# Redesigning an antibody against Cmr5

The target is the CRISPR type III-B/RAMP module-associated protein Cmr5 from a Blastocatellia bacterium.

Target sequence: MLTRSQKLAQLVYEKVSAHGDRSKDEKDKYGAMAQKLPVLVRTAGLAQAIAFLEAKSKSKGGEMNGHLLKDLSGVLGLSSEEFVRKCREVELIGYLRLTQDVLAALLWFKRFSVSVLEDK

Starting antibody Fv, with each chain numbered sequentially: VH: EVKLVESGGGLVQPGGSRKLSCAASGFTFSSNFMAWVRQAPGKGPEWVAFIFDDDGATYYADTVTGRFTISRENAKNTLYLEMSSLRSEDTAMYYCARWFVIKGSGNYHYYWGQGTSVTVSS VL: DVVMTQTPLSLPVSLGDQASISCRSSQSILNENGNNNLHWYLQKPGQSPKLLIYKASNRFSGVPDRFSGSGSGTDFTLKISRVEAEDLGVYFCSQHGVLPLTFGGGTKLEIK

Predicted structure:
Amino acid sequence: MLTRSQKLAQLVYEKVSAHGDRSKDEKDKYGAMAQKLPVLVRTAGLAQAIAFLEAKSKSKGGEMNGHLLKDLSGVLGLSSEEFVRKCREVELIGYLRLTQDVLAALLWFKRFSVSVLEDK
Amino acid sequence: EVKLVESGGGLVQPGGSRKLSCAASGFTFSSNFMAWVRQAPGKGPEWVAFIFDDDGATYYADTVTGRFTISRENAKNTLYLEMSSLRSEDTAMYYCARWFVIKGSGNYHYYWGQGTSVTVSS
Amino acid sequence: DVVMTQTPLSLPVSLGDQASISCRSSQSILNENGNNNLHWYLQKPGQSPKLLIYKASNRFSGVPDRFSGSGSGTDFTLKISRVEAEDLGVYFCSQHGVLPLTFGGGTKLEIK
């Protein structure tokens, strides 16, 4: 009935739309990272992109980056800790598969961040 | 002022096809998340399909997947719905809808056009 | 899918009366941040639906203060403190918190 991509969209929508009531500054931070990550995965690779997100989540003012990391991990069925570890540790075939799954999810995060969190 | 004007409806036999159009004005069409929503006689509305402003990705209701195609021509400020393999349960008023976010809330809502009627009857 | 159930189906009133319309969802639509993405629309005869109330209780721009919304979780109410002729039509609730987005079946506000 629903495609794999449409089921993923449902999961991501629920995560992103929950941030709609936050301040403009908070929503802008979440959205900016969500728009950045697909490109970063493609240009720097999954492990580097997720390490960057994790580092930003731990820096001063990084709370919304932390929410994005948690939301992305949750959509993939993982805790944030499990997800970050997998990105560092999985072997070649698993890494390629994980990269595809993450990019598919990140495209939905980007789409909904633009459509639901930005003022028009 | 925002205007959404649908056209292309009418009477069609089961199994037939129709292409609906929605002419948009009064806002920057290309930067707006757009939808089709339908309302069968005496019933509540049902969303049909979305098309995203970011990259033109689409998302369909289960009831129409594989039979309907949403598309847009940003240069013409026009939204389309191509419908095929029409069934009697597709009979409805079809509305073009603009989704917009109320400032500061992050919640989006439909702004609805006037509708165009599609009747699927043998 | 989240089912939205409206009552009553039809609400006959006299002008000047108070009117109350109920909307119930099949599951809580309270989001993680404590807000309800529940909206109310009015469809006047021969017109398309127009937004009245967003997030359960917030009036949209230009909506008179005789309209008020309340409720949370699964139970929501739209009230009109003094019905005017321009308020006649069909009222729909809608939830926008979970895909697919879903609507109530409508409540027709009409003159006795």

All structures and binding effects described here are computed predictions, not measurements.

## Trial 1: heavy A57Q/V101E, light N35E

Heavy Ala57 rests against target Arg111 and heavy Val101 against target Val116, while light Asn35 hydrogen-bonds to target Asp21. True or false: these replacements would favor binding relative to the parent, the best design so far.

Result: False; predicted binding is far weaker, so the parent stays. The antibody adopts a different pose and all three contacts disappear. Placing an acid beside target Asp21 may contribute.

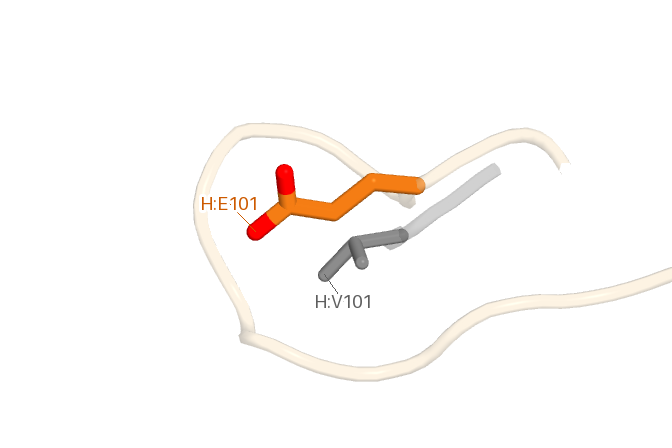
Heavy V101E, with the old binder overlaid on the new pose and no target residue close enough to draw; close-ups show old side chains gray, new ones orange and target residues blue. In every panel, a dashed line is a polar contact in that particular model; the discussion ignores those that don't recur across predictions.

## Trial 2: light H96N/G97L

In CDR-L3, the His96 backbone hydrogen-bonds to target Tyr13, and Gly97 grazes target Tyr13, Glu14 and Ser17. What's the verdict on this pair?

Result: Neutral. Predicted binding is about the same, and the parent stays. The hydrogen bond survives, plausibly because it uses the backbone. Light Leu97 adds no firm contact, and light Asn31 loses touch with target Ala18.

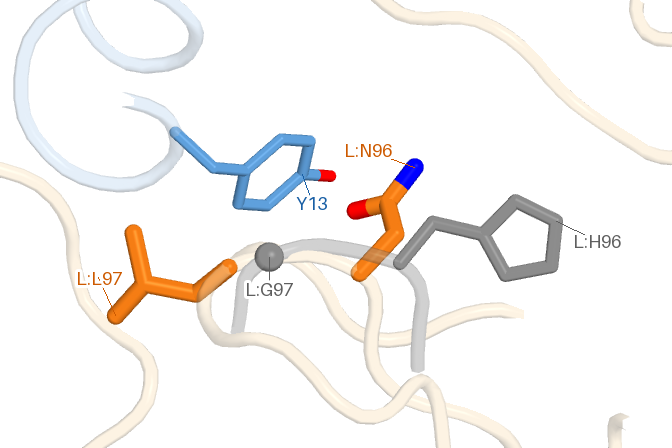
Light H96N/G97L with target Tyr13.

## Trial 3: heavy D54N/G106L

Asp54 in CDR-H2 forms a salt bridge with target Lys110. Gly106 in CDR-H3 skims target Gly20 and Lys27. Is predicted binding gained or reduced?

Result: Sharply reduced, with no reliable pose. Asparagine cannot form the salt bridge, and leucine may restrict a loop that needs glycine's flexibility. Either could be responsible.

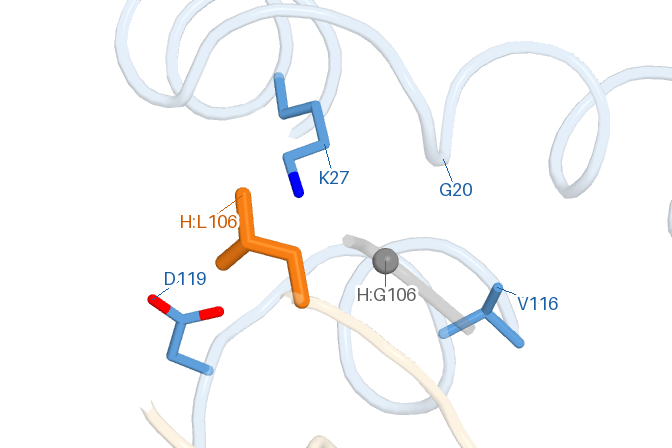
Heavy G106L overlaid on the parent's pose, with target Gly20, Lys27, Val116 and Asp119.

## Trial 4: heavy Y59L, light K55D

Heavy Tyr59 lies against target Gln6 and Ala9, and light Lys55 pairs with target Asp21. Should we expect this variant to bind less or more avidly than the parent?

Result: Far less avidly, by prediction, and its placement is uncertain. The charge reversal probably turns attraction to target Asp21 into repulsion, though losing the tyrosine ring may also matter.

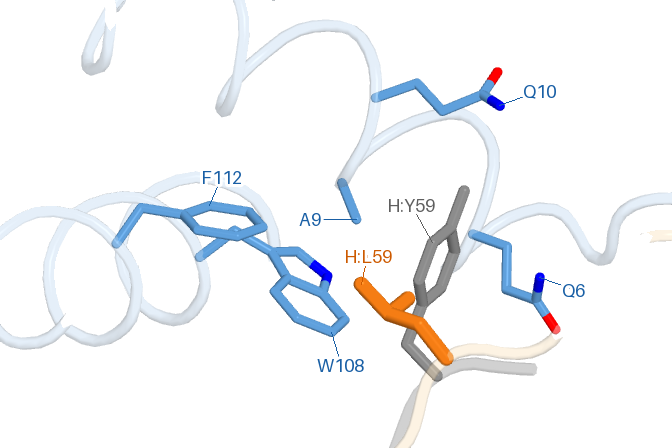
Heavy Y59L with target Gln6, Ala9, Gln10, Trp108 and Phe112.

## Trial 5: heavy D54E/N107G, light N37Q

Heavy Asp54 pairs with target Lys110. Heavy Asn107 brushes target Asp21 and Val116, and light Asn37 brushes target Ser17. Is this variant predicted to bind more strongly?

Result: No, it appears to bind much more weakly, without a dependable pose. The contacts offer little explanation, since glutamate keeps the charge and both asparagines touch only lightly. Perhaps the asparagines help shape their loops.

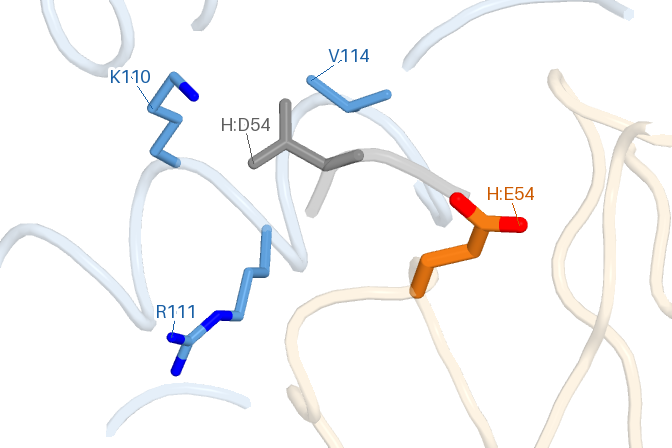
Heavy D54E overlaid on the parent's pose, with target Lys110, Arg111 and Val114.

## Trial 6: heavy S105N, light V98I/L99S

Light Leu99 nestles against target Gln10, Tyr13 and Phe112. Light Val98 just reaches target Tyr13, and heavy Ser105 skims target Gly20 and Asp21. Is predicted binding worse or better?

Result: Much worse, with no convincing complex. The likeliest cause is light L99S, which puts a small polar side chain against an aromatic patch, but it is not tested alone.

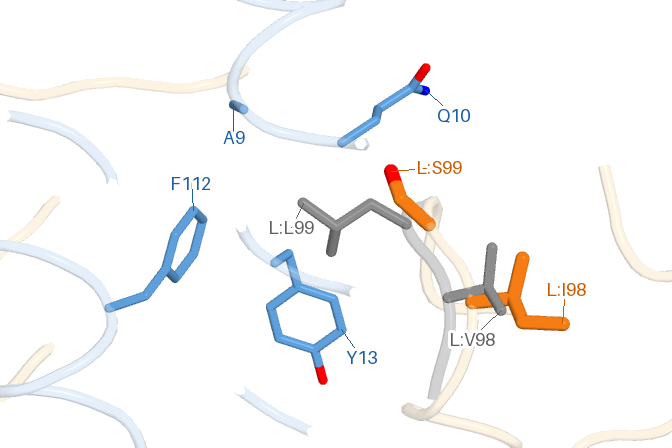
Light V98I/L99S overlaid on the parent's pose, with target Ala9, Gln10, Tyr13 and Phe112.

## Trial 7: heavy F33D/G104S, light N37F

Heavy Phe33 covers target Ser115, heavy Gly104 has no lasting target contact, and light Asn37 grazes target Ser17. True or false: these replacements would favor binding.

Result: False; they are predicted to disfavor it strongly and leave the pose unresolved. Trading a CDR-H1 aromatic ring for a short acid could remove packing and bury a charge, although the other replacements may share the blame.

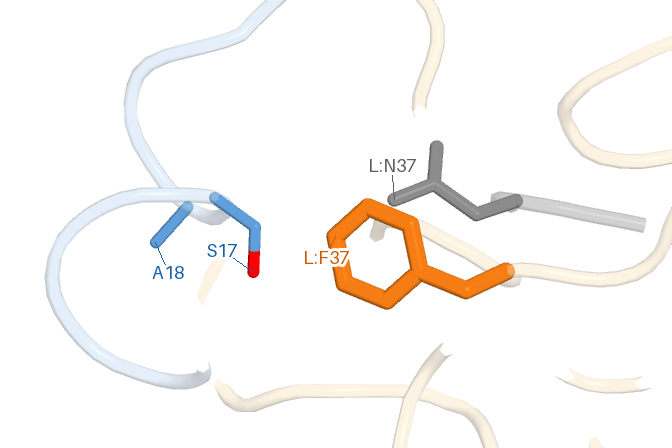
Light N37F with target Ser17 and Ala18.

## Trial 8: heavy D55Q/G106L

Heavy Asp55 lies against target Arg111 and forms a salt bridge with it. Heavy Gly106 skims target Gly20 and Lys27. What's the verdict?

Result: Unfavorable, with far weaker predicted binding and no reliable pose. As in trial 3, a CDR-H2 charge is removed alongside heavy G106L, so their effects cannot be separated.

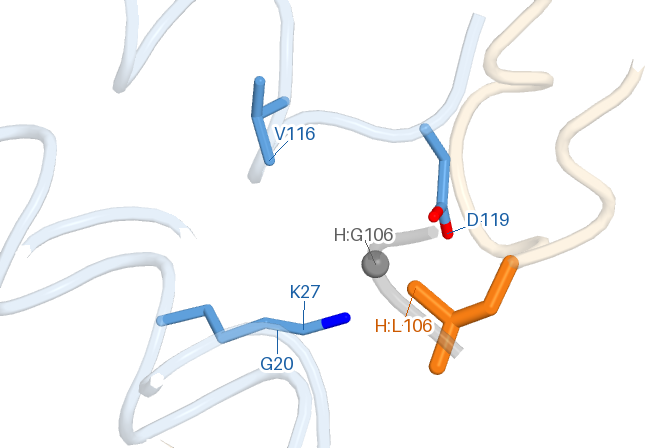
Heavy G106L overlaid on the parent's pose, with target Gly20, Lys27, Val116 and Asp119.

## Trial 9: heavy D53E

Asp53 in CDR-H2 hydrogen-bonds to target Ser115 and forms a salt bridge with target Lys120. Is predicted binding gained or reduced with a longer acid?

Result: Gained, and this variant becomes the parent. Heavy Glu53 keeps both interactions and adds packing against target Val114 and Ser115. The extra methylene apparently improves the fit, even though heavy Tyr108 loses its hydrogen bond to target Tyr13.

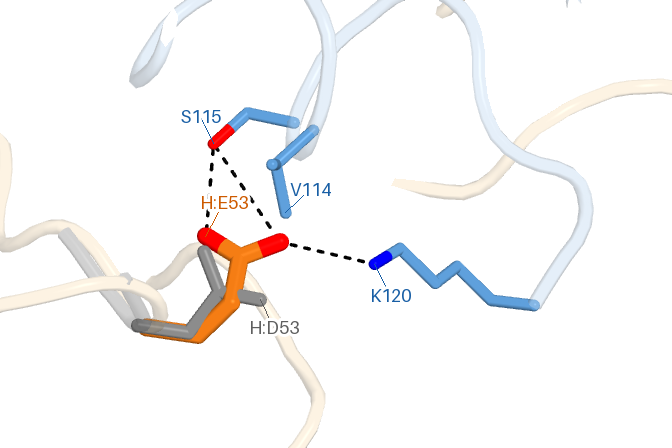
Heavy D53E with target Val114, Ser115 and Lys120.

## Trial 10: heavy S31E/G106L

In the new parent, heavy Ser31 grazes target Lys120, and heavy Gly106 shares a backbone hydrogen bond with target Gly20. Should this variant bind less or more avidly?

Result: Far less avidly, by prediction, with no settled pose. Heavy G106L has now accompanied three large losses, suggesting that the loop needs its glycine, though heavy S31E could contribute here.

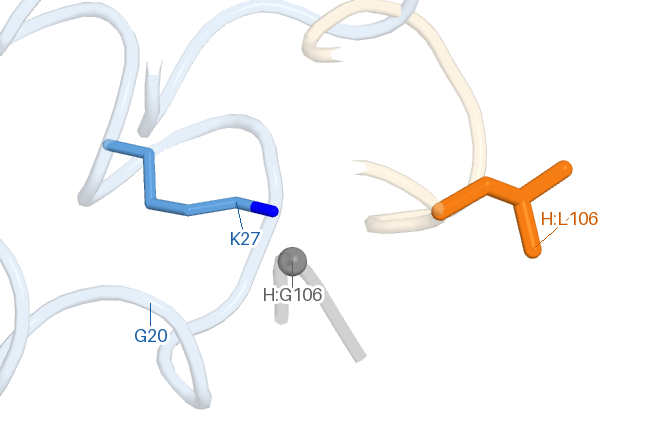
Heavy G106L overlaid on the parent's pose, with target Gly20 and Lys27.

## Trial 11: heavy D54E/S105Q, light L101F

Heavy Asp54 pairs with target Lys110, heavy Ser105 skims target Gly20 and Asp21, and light Leu101 leans on target Tyr13. Is this variant predicted to bind more strongly?

Result: Yes, it appears to, and all three replacements enter the parent. Heavy Glu54 keeps the salt bridge and adds packing against target Lys110 and Val114. Light Phe101 offers target Tyr13 an aromatic partner, while heavy Gln105 remains peripheral.

No single replacement can take the credit. Heavy D54E also appears in trial 5, so that loss probably reflects its companions or the earlier parent.

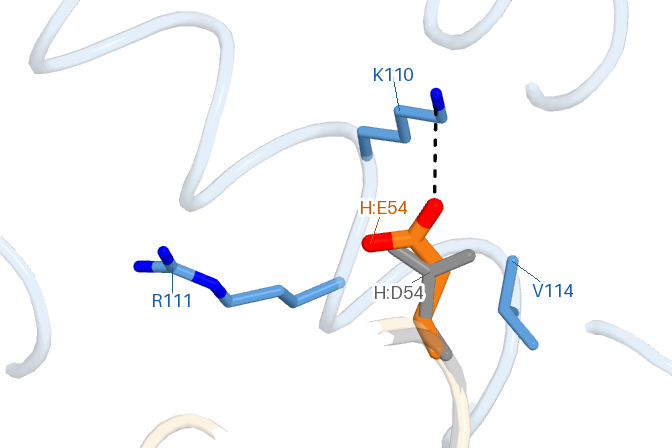
Heavy D54E with target Lys110, Arg111 and Val114.

## Trial 12: heavy E53V

Heavy Glu53 lies against target Val114, hydrogen-bonds to target Ser115 and pairs with target Lys120. Is predicted binding worse or better with valine?

Result: Worse, so the glutamate stays. Heavy Val53 holds no lasting contact, and heavy Asp55 stops packing against target Arg111. Valine seems to lack both the reach and the polarity needed here.

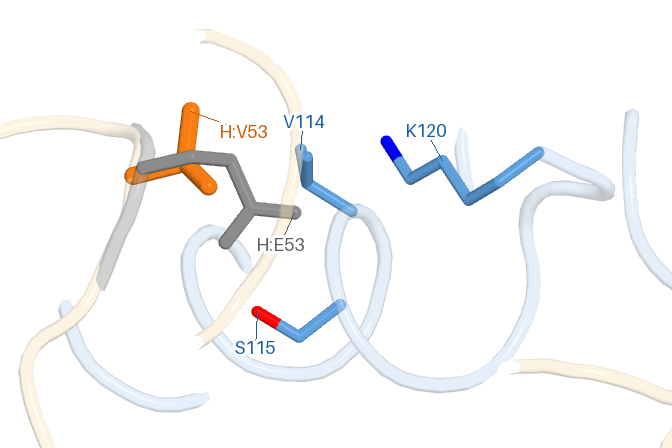
Heavy E53V with target Val114, Ser115 and Lys120.

## Trial 13: heavy E53L

The same glutamate, which contacts target Val114, Ser115 and Lys120, now becomes leucine. True or false: this would favor binding.

Result: False; predicted binding weakens. Heavy Leu53 reaches target Val114 but makes neither polar interaction. Heavy Ser31, Glu54 and Asp55 also lose some contacts. Hydrophobic packing alone apparently cannot replace the acid.

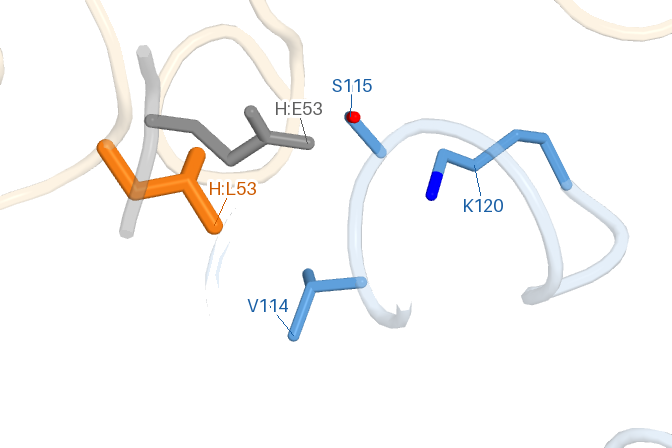
Heavy E53L with target Val114, Ser115 and Lys120.

## Trial 14: heavy V101D, light L99M

Heavy Val101 now brushes target Ser115, Val116, Glu118 and Asp119. Light Leu99 sits against target Gln10, Tyr13 and Phe112, with a backbone hydrogen bond to that glutamine. What's the verdict?

Result: Unfavorable. Predicted binding falls steeply, and no reliable pose emerges. The new aspartate may be repelled by the two target acids, or flexible methionine may fit less snugly than leucine.

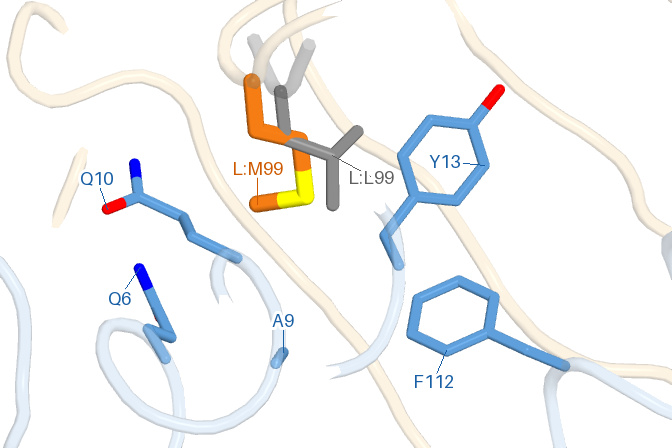
Light L99M overlaid on the parent's pose, with target Gln6, Ala9, Gln10, Tyr13 and Phe112.

## Trial 15: heavy S31G/I102L

The heavy Ser31 backbone hydrogen-bonds to target Lys120, while heavy Ile102 has no persistent target contact. Is predicted binding gained or reduced?

Result: Neither; it is essentially unchanged, and the parent stays. Glycine preserves the backbone bond, and heavy Leu102 only grazes target Asp119. Neither original side chain seems essential.

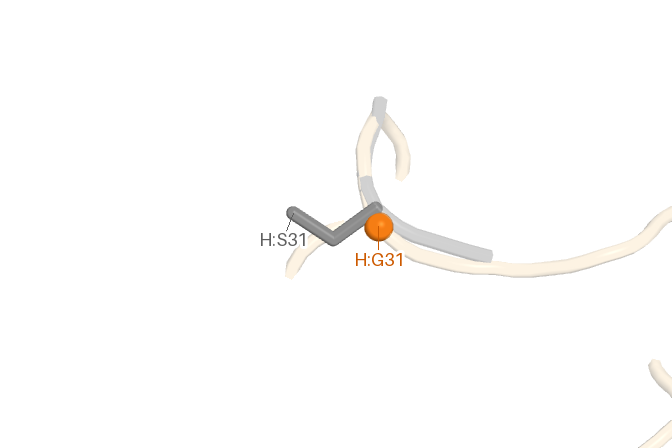
Heavy S31G, with no target residue close enough to draw.

## Trial 16: heavy Y108R, light L99T

Heavy Tyr108 rests on target Val116 and hydrogen-bonds to its backbone. Light Leu99 contacts target Gln10, Tyr13 and Phe112. Should this variant bind less or more avidly?

Result: Far less avidly, by prediction, and without a trustworthy pose. Both replacements put more polar side chains against hydrophobic surface, which may explain the loss.

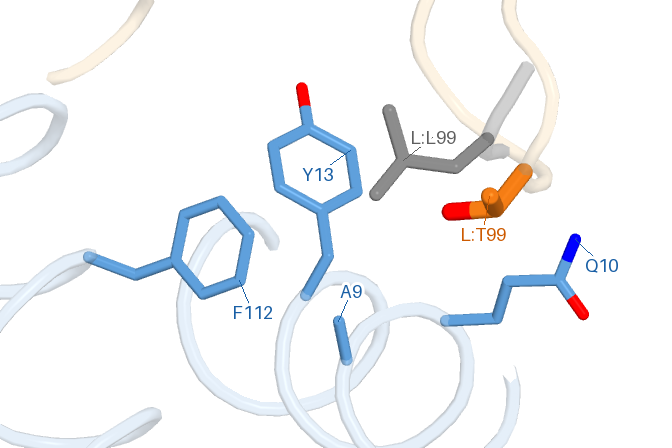
Light L99T overlaid on the parent's pose, with target Ala9, Gln10, Tyr13 and Phe112.

## Trial 17: light N37R/H96D

In this parent, light Asn37 has no stable target contact, and the light His96 backbone hydrogen-bonds to target Tyr13. Is this variant predicted to bind more strongly?

Result: Yes, it appears to, and both replacements are kept. Light Asp96 retains the backbone bond, and light Arg37 just reaches target Asp21. Charge attraction may help, but so faint a contact does not fully explain the gain.

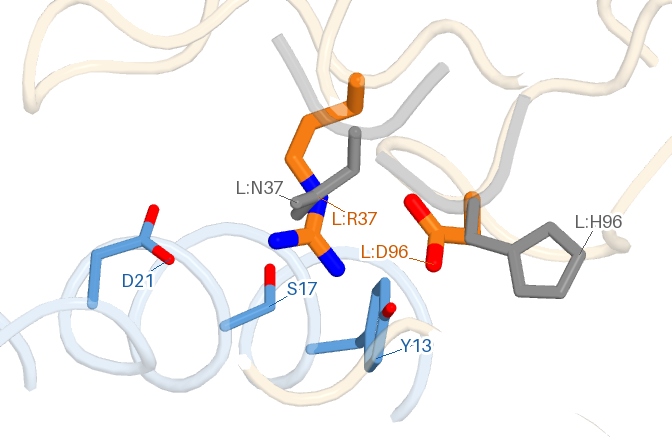
Light N37R/H96D with target Tyr13, Ser17 and Asp21.

## The best design

The trial 17 variant is the best overall, carrying heavy D53E/D54E/S105Q and light N37R/H96D/L101F. It is predicted to bind far better than the starting antibody, with a confidently modelled interface.

Final sequence: VH: EVKLVESGGGLVQPGGSRKLSCAASGFTFSSNFMAWVRQAPGKGPEWVAFIFEEDGATYYADTVTGRFTISRENAKNTLYLEMSSLRSEDTAMYYCARWFVIKGQGNYHYYWGQGTSVTVSS VL: DVVMTQTPLSLPVSLGDQASISCRSSQSILNENGNNRLHWYLQKPGQSPKLLIYKASNRFSGVPDRFSGSGSGTDFTLKISRVEAEDLGVYFCSQDGVLPFTFGGGTKLEIK

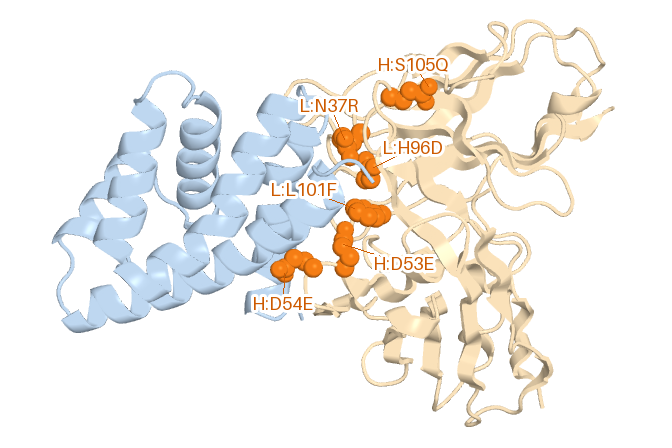
The final complex, with the target pale blue, the binder pale orange and side chains that differ from the start as orange spheres.

## What this target wants from a binder

The predictions favor an acidic CDR-H2. Heavy Glu53, Glu54 and Asp55 pair with target Lys120, Lys110 and Arg111, respectively. The clearest evidence is at heavy 53, where single replacements put glutamate ahead of aspartate, valine and leucine. The remaining advice rests on modelled contacts and combined replacements.

Aromatic and hydrophobic side chains carry the packing. Heavy Phe52 meets target Trp108, Arg111 and Phe112, heavy Phe33 covers target Ser115, and heavy Tyr59 touches target Ala9. Heavy Trp99, light Leu99 and light Phe101 gather around target Tyr13.

Target Asp21 appears to want positive or hydrogen-bonding partners, supplied by light Lys55 and Asn35. Heavy 31 and light 96 bond through their backbones and tolerate some variation.

The predictions argue against acids at light 35, light 55 or heavy 101, which lie near target acids, and against neutralizing CDR-H2. They also favor keeping heavy Phe33, Tyr59, Gly106 and Tyr108 and light Leu99, since every variant that replaces one of these has much weaker predicted binding.